# Editing a nanobody against the MinC C-terminal domain

The target is a septum formation inhibitor MinC C-terminal domain-containing protein from Campylobacterales.

Target sequence: MKVKQYSVKVFEINIESQSSFLTFMDKNIIMLKHYLIYLRGEITPAIEEYLNKNDITYTTRLSLSDTKHQDLVLKQSDLKIIDEIVRSGQDIKVASDLLILNRVNSGAKLQVEGNLIITGVVDGMIFCNGDFMLVKTSSKAMIVFNGVEIDGSLLQNKFNKIIFNGDEIIVTPIAKEPKWA

Starting nanobody, numbered sequentially along the chain: QVQLVESGGGLVQAGGSLRLSCAASGRTINIYAMGWFRQAPGKEREIVGAITNFLDRTYYADSVRGRVTISRDYAQNTVYLQMNSLKPEDTAVYYCAAMLRRSKDDTYSESEFNYWGQGTQVTVSS

Modelled complex:
Amino acid sequence: MKVKQYSVKVFEINIESQSSFLTFMDKNIIMLKHYLIYLRGEITPAIEEYLNKNDITYTTRLSLSDTKHQDLVLKQSDLKIIDEIVRSGQDIKVASDLLILNRVNSGAKLQVEGNLIITGVVDGMIFCNGDFMLVKTSSKAMIVFNGVEIDGSLLQNKFNKIIFNGDEIIVTPIAKEPKWA
Amino acid sequence: QVQLVESGGGLVQAGGSLRLSCAASGRTINIYAMGWFRQAPGKEREIVGAITNFLDRTYYADSVRGRVTISRDYAQNTVYLQMNSLKPEDTAVYYCAAMLRRSKDDTYSESEFNYWGQGTQVTVSS
Repeated sequence: MKVKQYSVKVFEINIESQSSFLTFMDKNIIMLKHYLIYLRGEITPAIEEYLNKNDITYTTRLSLSDTKHQDLVLKQSDLKIIDEIVRSGQDIKVASDLLILNRVNSGAKLQVEGNLIITGVVDGMIFCNGDFMLVKTSSKAMIVFNGVEIDGSLLQNKFNKIIFNGDEIIVTPIAKEPKWA
Repeated sequence: QVQLVESGGGLVQAGGSLRLSCAASGRTINIYAMGWFRQAPGKEREIVGAITNFLDRTYYADSVRGRVTISRDYAQNTVYLQMNSLKPEDTAVYYCAAMLRRSKDDTYSESEFNYWGQGTQVTVSS
């Protein structure tokens, strides 16, 4: 028997209404698939169907042994969103998680301390120190993930999930290209 | 490949403050984190703190927590160690070090650092 232990980031979502929840999920589905989702509030049949249809990993029962973090710290998990082309000559530095909803042109540079998702094609330079990236690159791109340069020829102009699992970096092509809204 | 040069050491009275600098040059593109270590006379070298290459993810040893701050100037490839409320036991040679890749389980042990500066002496008098 082989046992592995992980640390994972958790999104806690307080469901106030079905419509607001579904709207939030639709906007953020690509990012949320990489987190454990902790749901509080009423889970209607429509919400349950949505979660199952989209293969979302969630729980309604999360027993946290470190009770002090619940009492003392309002932690804001910042997500920065860029909804425009990242152009040549831009040097973007982000302390948080970053979602880019457009392409990253050759001559652009991204430096991200958090997780990184880019829905458009990357031709530029990416430096990411997060736990994962989801990116599609051309042969022009340069990627450094947690200090390790990723050979762009291994990414094969596909969407790839690139993960640091606590020890190693794992590159996994996504067999089905995501459809963006 | 990476060269690290510390500066800013010297003599300071107890209760005083001192700011150390570490300028990095060479192939810095692959640096994951920078660290500060110190070695007091007759003691083993110990971590003071670390900062990730791009942003404010920091670690501080318990012995200095609350009295030191690590910051970075990205334009000059320079990392700073601001030390306040200095004590005689802070007397040591302070070393800057560079970690090239993220370590297993996010540890900052001496063995995880690949490049080292020459050290700068800090002396805290009573």

Every structure here is computed, and every effect comes from comparing predicted interfaces rather than from measurement.

## CDR2 and the target's E113

The first design changes I to V at position 31, L to F at position 55 and R to K at position 57. Relative to the starting incumbent, it greatly weakens the predicted association. The binder's L55 rests against target V94, A95 and E113, while R57 only grazes the target and I31 makes no steady contact. A phenyl ring may crowd that patch, but the variant has no reliable pose to check.

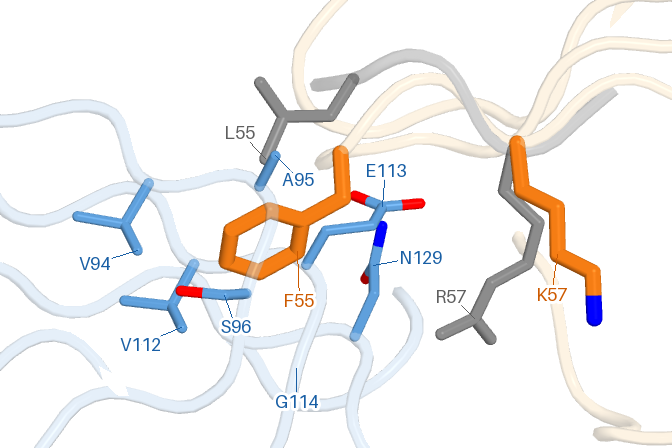
L55F and R57K overlaid on the incumbent's pose near target V94, A95 and E113, with old side chains gray, new ones orange and target residues blue. Throughout, dashed lines are the polar contacts of just the one model drawn; the discussion ignores those that don't recur across predictions.

With L to V at position 55 and R to K at position 57, the modelled association seems to hold, and the incumbent stays. Valine gives up target V94 but keeps A95 and E113, and lysine still brushes E113. K57 alone therefore seems unlikely to explain the previous loss.

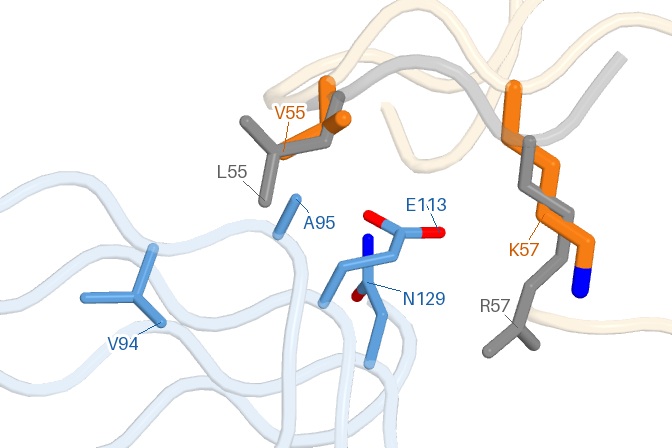
L55V and R57K near target V94, A95, E113 and N129.

## The target's loops around N129 and N146

N to P at position 30 with N to F at position 53 is a large predicted loss for binding, leaving no dependable pose. The binder's N30 hydrogen-bonds to the backbone of target G147, which proline's side chain cannot do. Phenylalanine also adds bulk where N53 skims target N129. Either edit could be responsible.

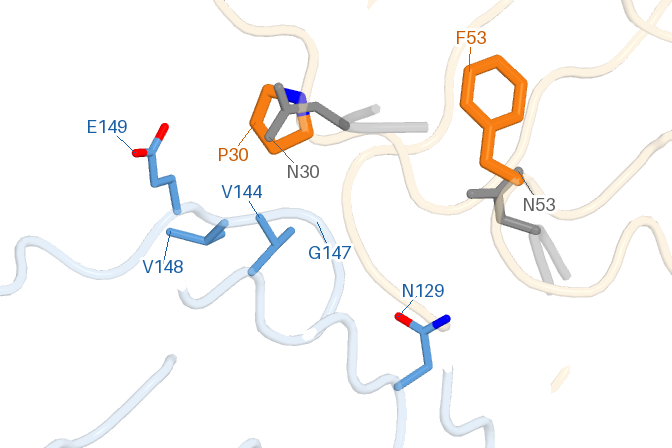
N30P and N53F near target N129 and G147.

The computed effect of R to F at position 102 is strongly unfavorable. In the incumbent, this CDR3 arginine forms a salt bridge with target D131, hydrogen-bonds to the G130 backbone, pairs backbones with N146, and lies against N146 and F164. Phenylalanine offers neither charge nor side-chain hydrogen bonds, which plausibly explains why it yields no convincing complex.

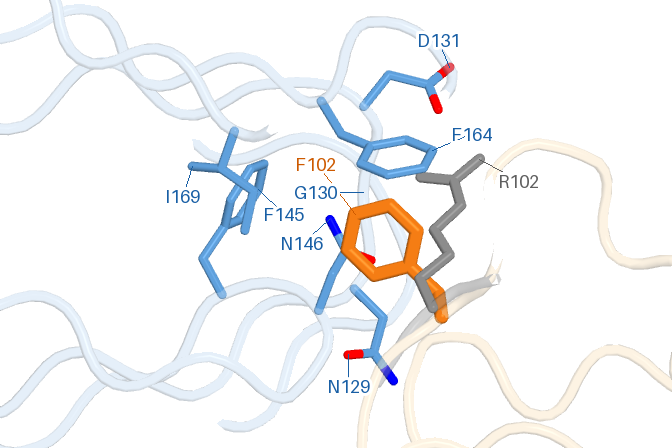
R102F overlaid on the incumbent's pose near target G130, D131, N146 and F164.

Given Y to F at position 32, S to A at position 103 and K to R at position 104, the binder is expected to bind far more loosely. Beforehand, its Y32 sits against target N129 and N146, S103 grazes F164 and G166, and K104 touches D167. The edits look conservative, and without a trustworthy pose the contacts cannot explain the loss.

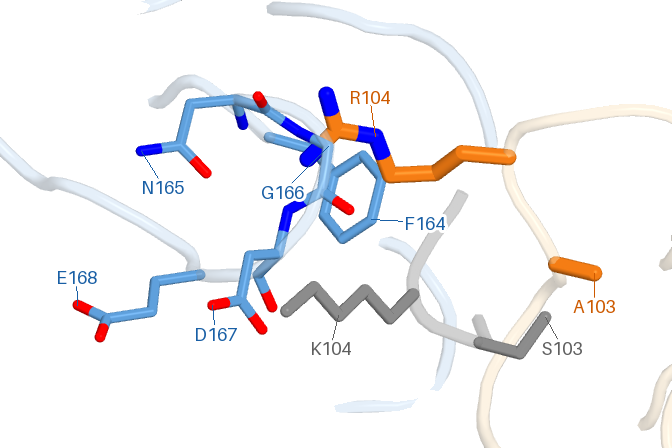
S103A and K104R overlaid on the incumbent's pose near target F164, G166 and D167.

## The target's strands and their neighboring loops

Together, I to F at position 29, T to R at position 52 and F to I at position 54 strengthen the predicted association, making this design the incumbent. The binder's F29 extends a hydrophobic contact with target F127 and M142 to V144. R52 replaces a hydrogen bond to target E113 with a salt bridge. I54 keeps target Q111 and F127, trading N129 for V112 and E113. The credit belongs to the set.

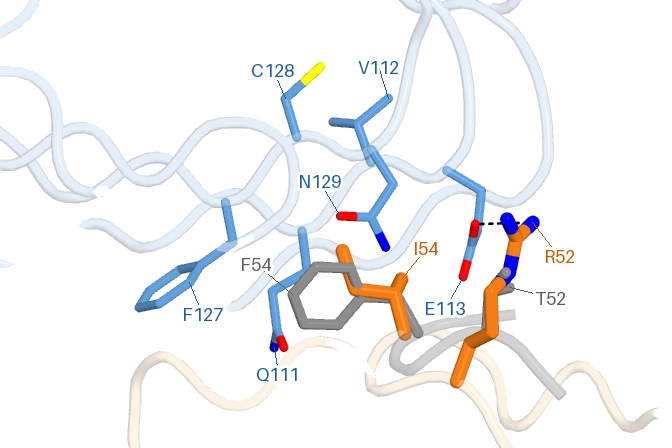
T52R and F54I near target Q111, V112, E113 and F127.

With R to H at position 27, Y to N at position 32 and R to H at position 101, the modelled association seems to deteriorate sharply, and no clear pose emerges. Histidine, mostly uncharged, is a poor substitute in the salt bridge from binder R27 to target E149. The other edits shorten side chains that meet target N129, N146 and V148, so several losses may add up.

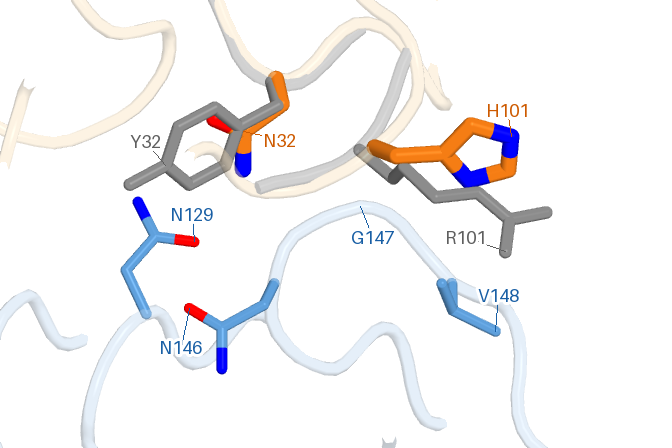
Y32N and R101H overlaid on the incumbent's pose near target N129, N146 and V148.

Reverting R to T at position 52 is a large predicted loss for binding. It removes the salt bridge to target E113 and leaves the pose uncertain. Threonine serves in the starting design, so its suitability apparently depends on the binder's residues at 29 and 54.

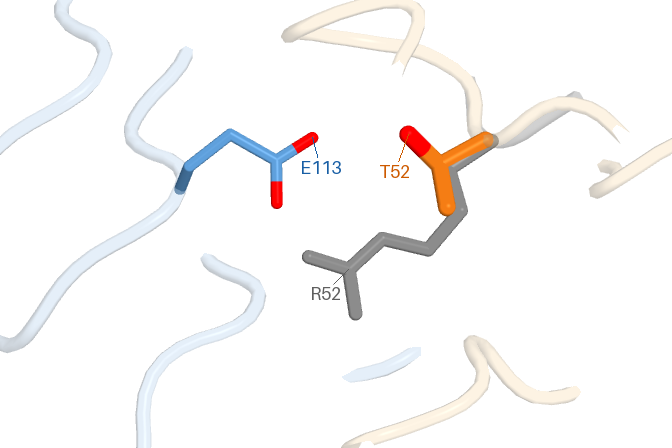
R52T overlaid on the incumbent's pose beside target E113.

L to V at position 55, now alone, has a favorable computed effect and is carried forward. Both side chains meet target A95 and E113, while binder I54 loses its E113 contact. The contacts do not explain the gain. The same edit appeared in a neutral design earlier, so context seems to matter.

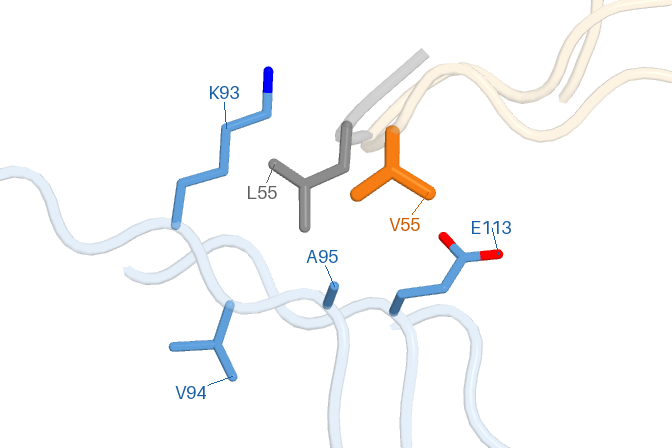
L55V near target V94, A95 and E113.

## CDR3 and the flanking loops

With R to H at position 52, R to K at position 102 and D to P at position 105, the binder is expected to bind far more loosely, with no credible pose. Histidine jeopardizes the salt bridge to target E113, and lysine lacks arginine's broad hydrogen-bonding group for G130 and D131. Proline could disrupt the backbone hydrogen bond to target G166. None can be blamed individually.

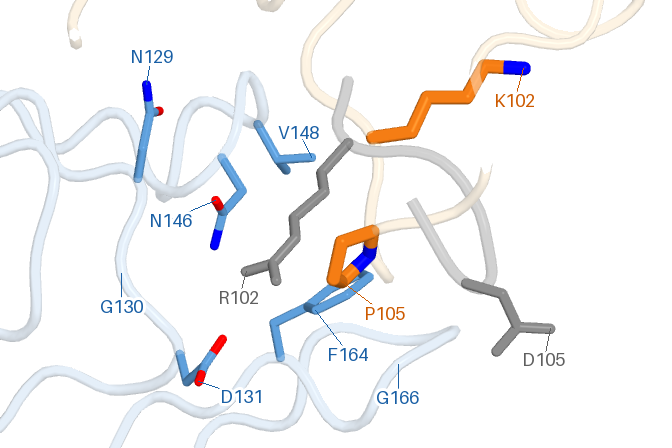
R102K and D105P overlaid on the incumbent's pose near target G130, D131 and G166.

R to H at position 57 leaves the predicted association about unchanged, and the incumbent stays. Both residues only brush target E113. The hydrogen bond from binder N30 to target G147 disappears, suggesting that it is dispensable.

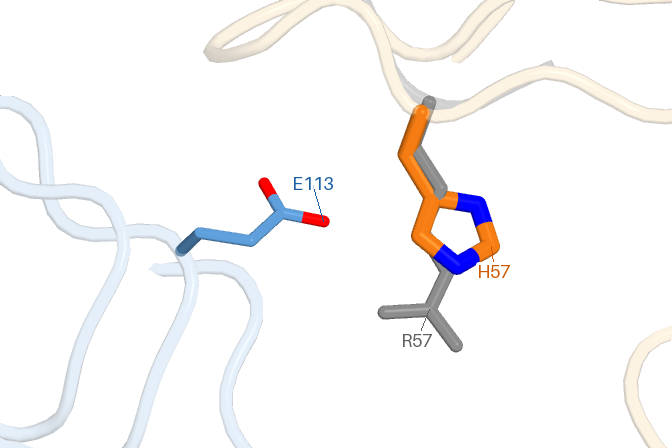
R57H beside target E113.

With R to G at position 101, the modelled association seems to deteriorate greatly. Arginine lies against target V148, whereas glycine merely skims N146. Binder N53 also loses a hydrogen bond to target N129, and K104 leaves D167. Removing the side chain may both strip away packing and loosen CDR3.

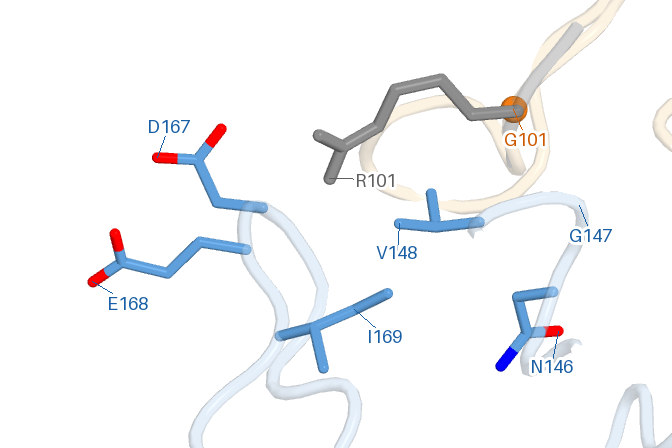
R101G near target N146, V148 and D167.

## The binder's contacts around E113 and N129

R to F at position 52 is predicted to be binding-neutral and is not kept. Phenylalanine makes no steady contact, but binder R57 takes over the salt bridge to target E113. Meanwhile, binder I54 gains target C128 and F29 loses V144. Since threonine fares so much worse, bulk at 52 may matter in this background, with a neighbor able to supply the charge.

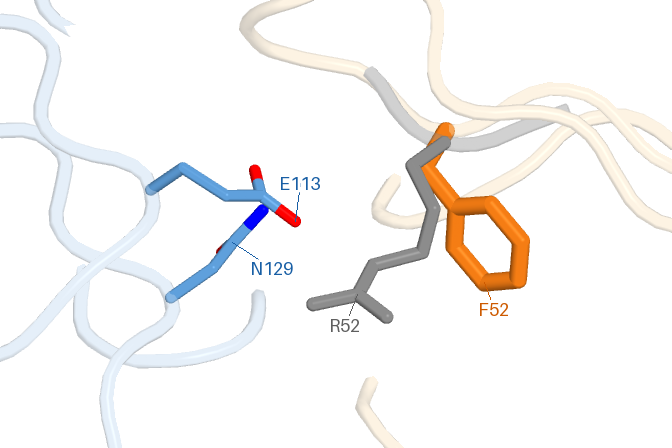
R52F near target E113 and N129.

Y to F at position 32 with D to N at position 105 has a favorable computed effect and gives the new incumbent. The binder's F32 keeps target N129 and N146 without a hydroxyl, and N105 keeps the backbone bond to G166. Binder R57 gains a salt bridge to E113, while N30 loses its bond to G147. Removing a negative charge near target D167 may help, though neither edit is tested alone.

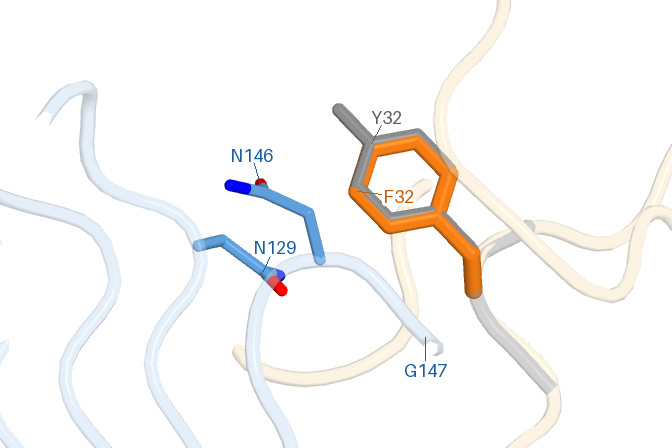
Y32F near target N129, N146 and G147.

After N to H at position 53, the binder is expected to bind far more loosely, so the incumbent stays. Asparagine hydrogen-bonds to target N129, whereas histidine finds no steady partner. New contacts from binder R52 to target E113 and binder Y74 to target K93 do not compensate. A ring may fit poorly here, consistent with the earlier design containing F53.

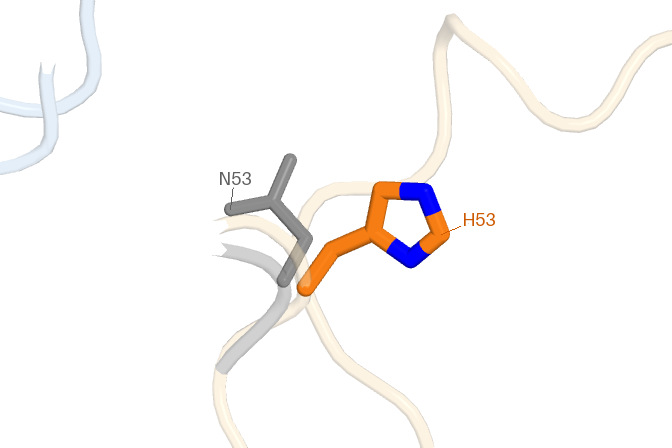
N53H, with the incumbent laid onto the variant's pose and no target residue near enough to draw.

## What the predictions favor

The best design carries F29, F32, R52, I54, V55 and N105. Its modelled interface is confident, and it is predicted to bind far better than the start.

Final sequence: QVQLVESGGGLVQAGGSLRLSCAASGRTFNIFAMGWFRQAPGKEREIVGAIRNIVDRTYYADSVRGRVTISRDYAQNTVYLQMNSLKPEDTAVYYCAAMLRRSKNDTYSESEFNYWGQGTQVTVSS

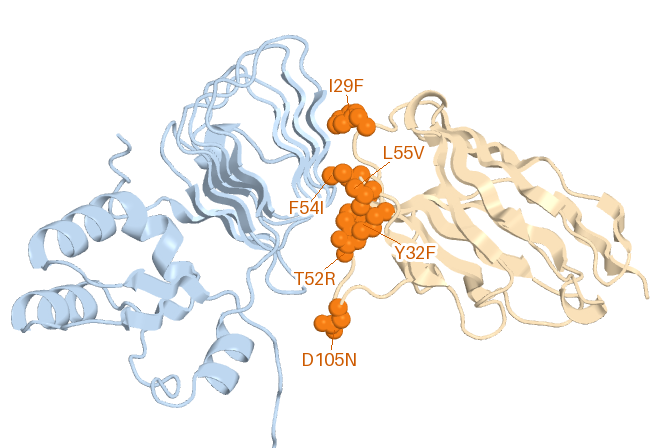
The final complex, with the target pale blue, the binder pale orange and side chains that differ from the start as orange spheres.

The predictions favor arginines facing the target's acidic residues: binder R102 at D131, R52 and R57 at E113, and R27 at E149. Between them, they favor hydrophobic side chains: F29 on target M142 and V144, F32 on N129 and N146, I54 on Q111, V112 and F127, and a compact V55 on A95. Binder N53 supplies a hydrogen bond to target N129, R101 covers V148, and the CDR3 backbone pairs with N146 and G166.

The clearest edits to avoid are phenylalanine at 102, glycine at 101, histidine at 53, and threonine at 52 once F29 and I54 are present. Prolines at 30 and 105 and phenylalanine at 55 are also suspect, though each appears only alongside other edits.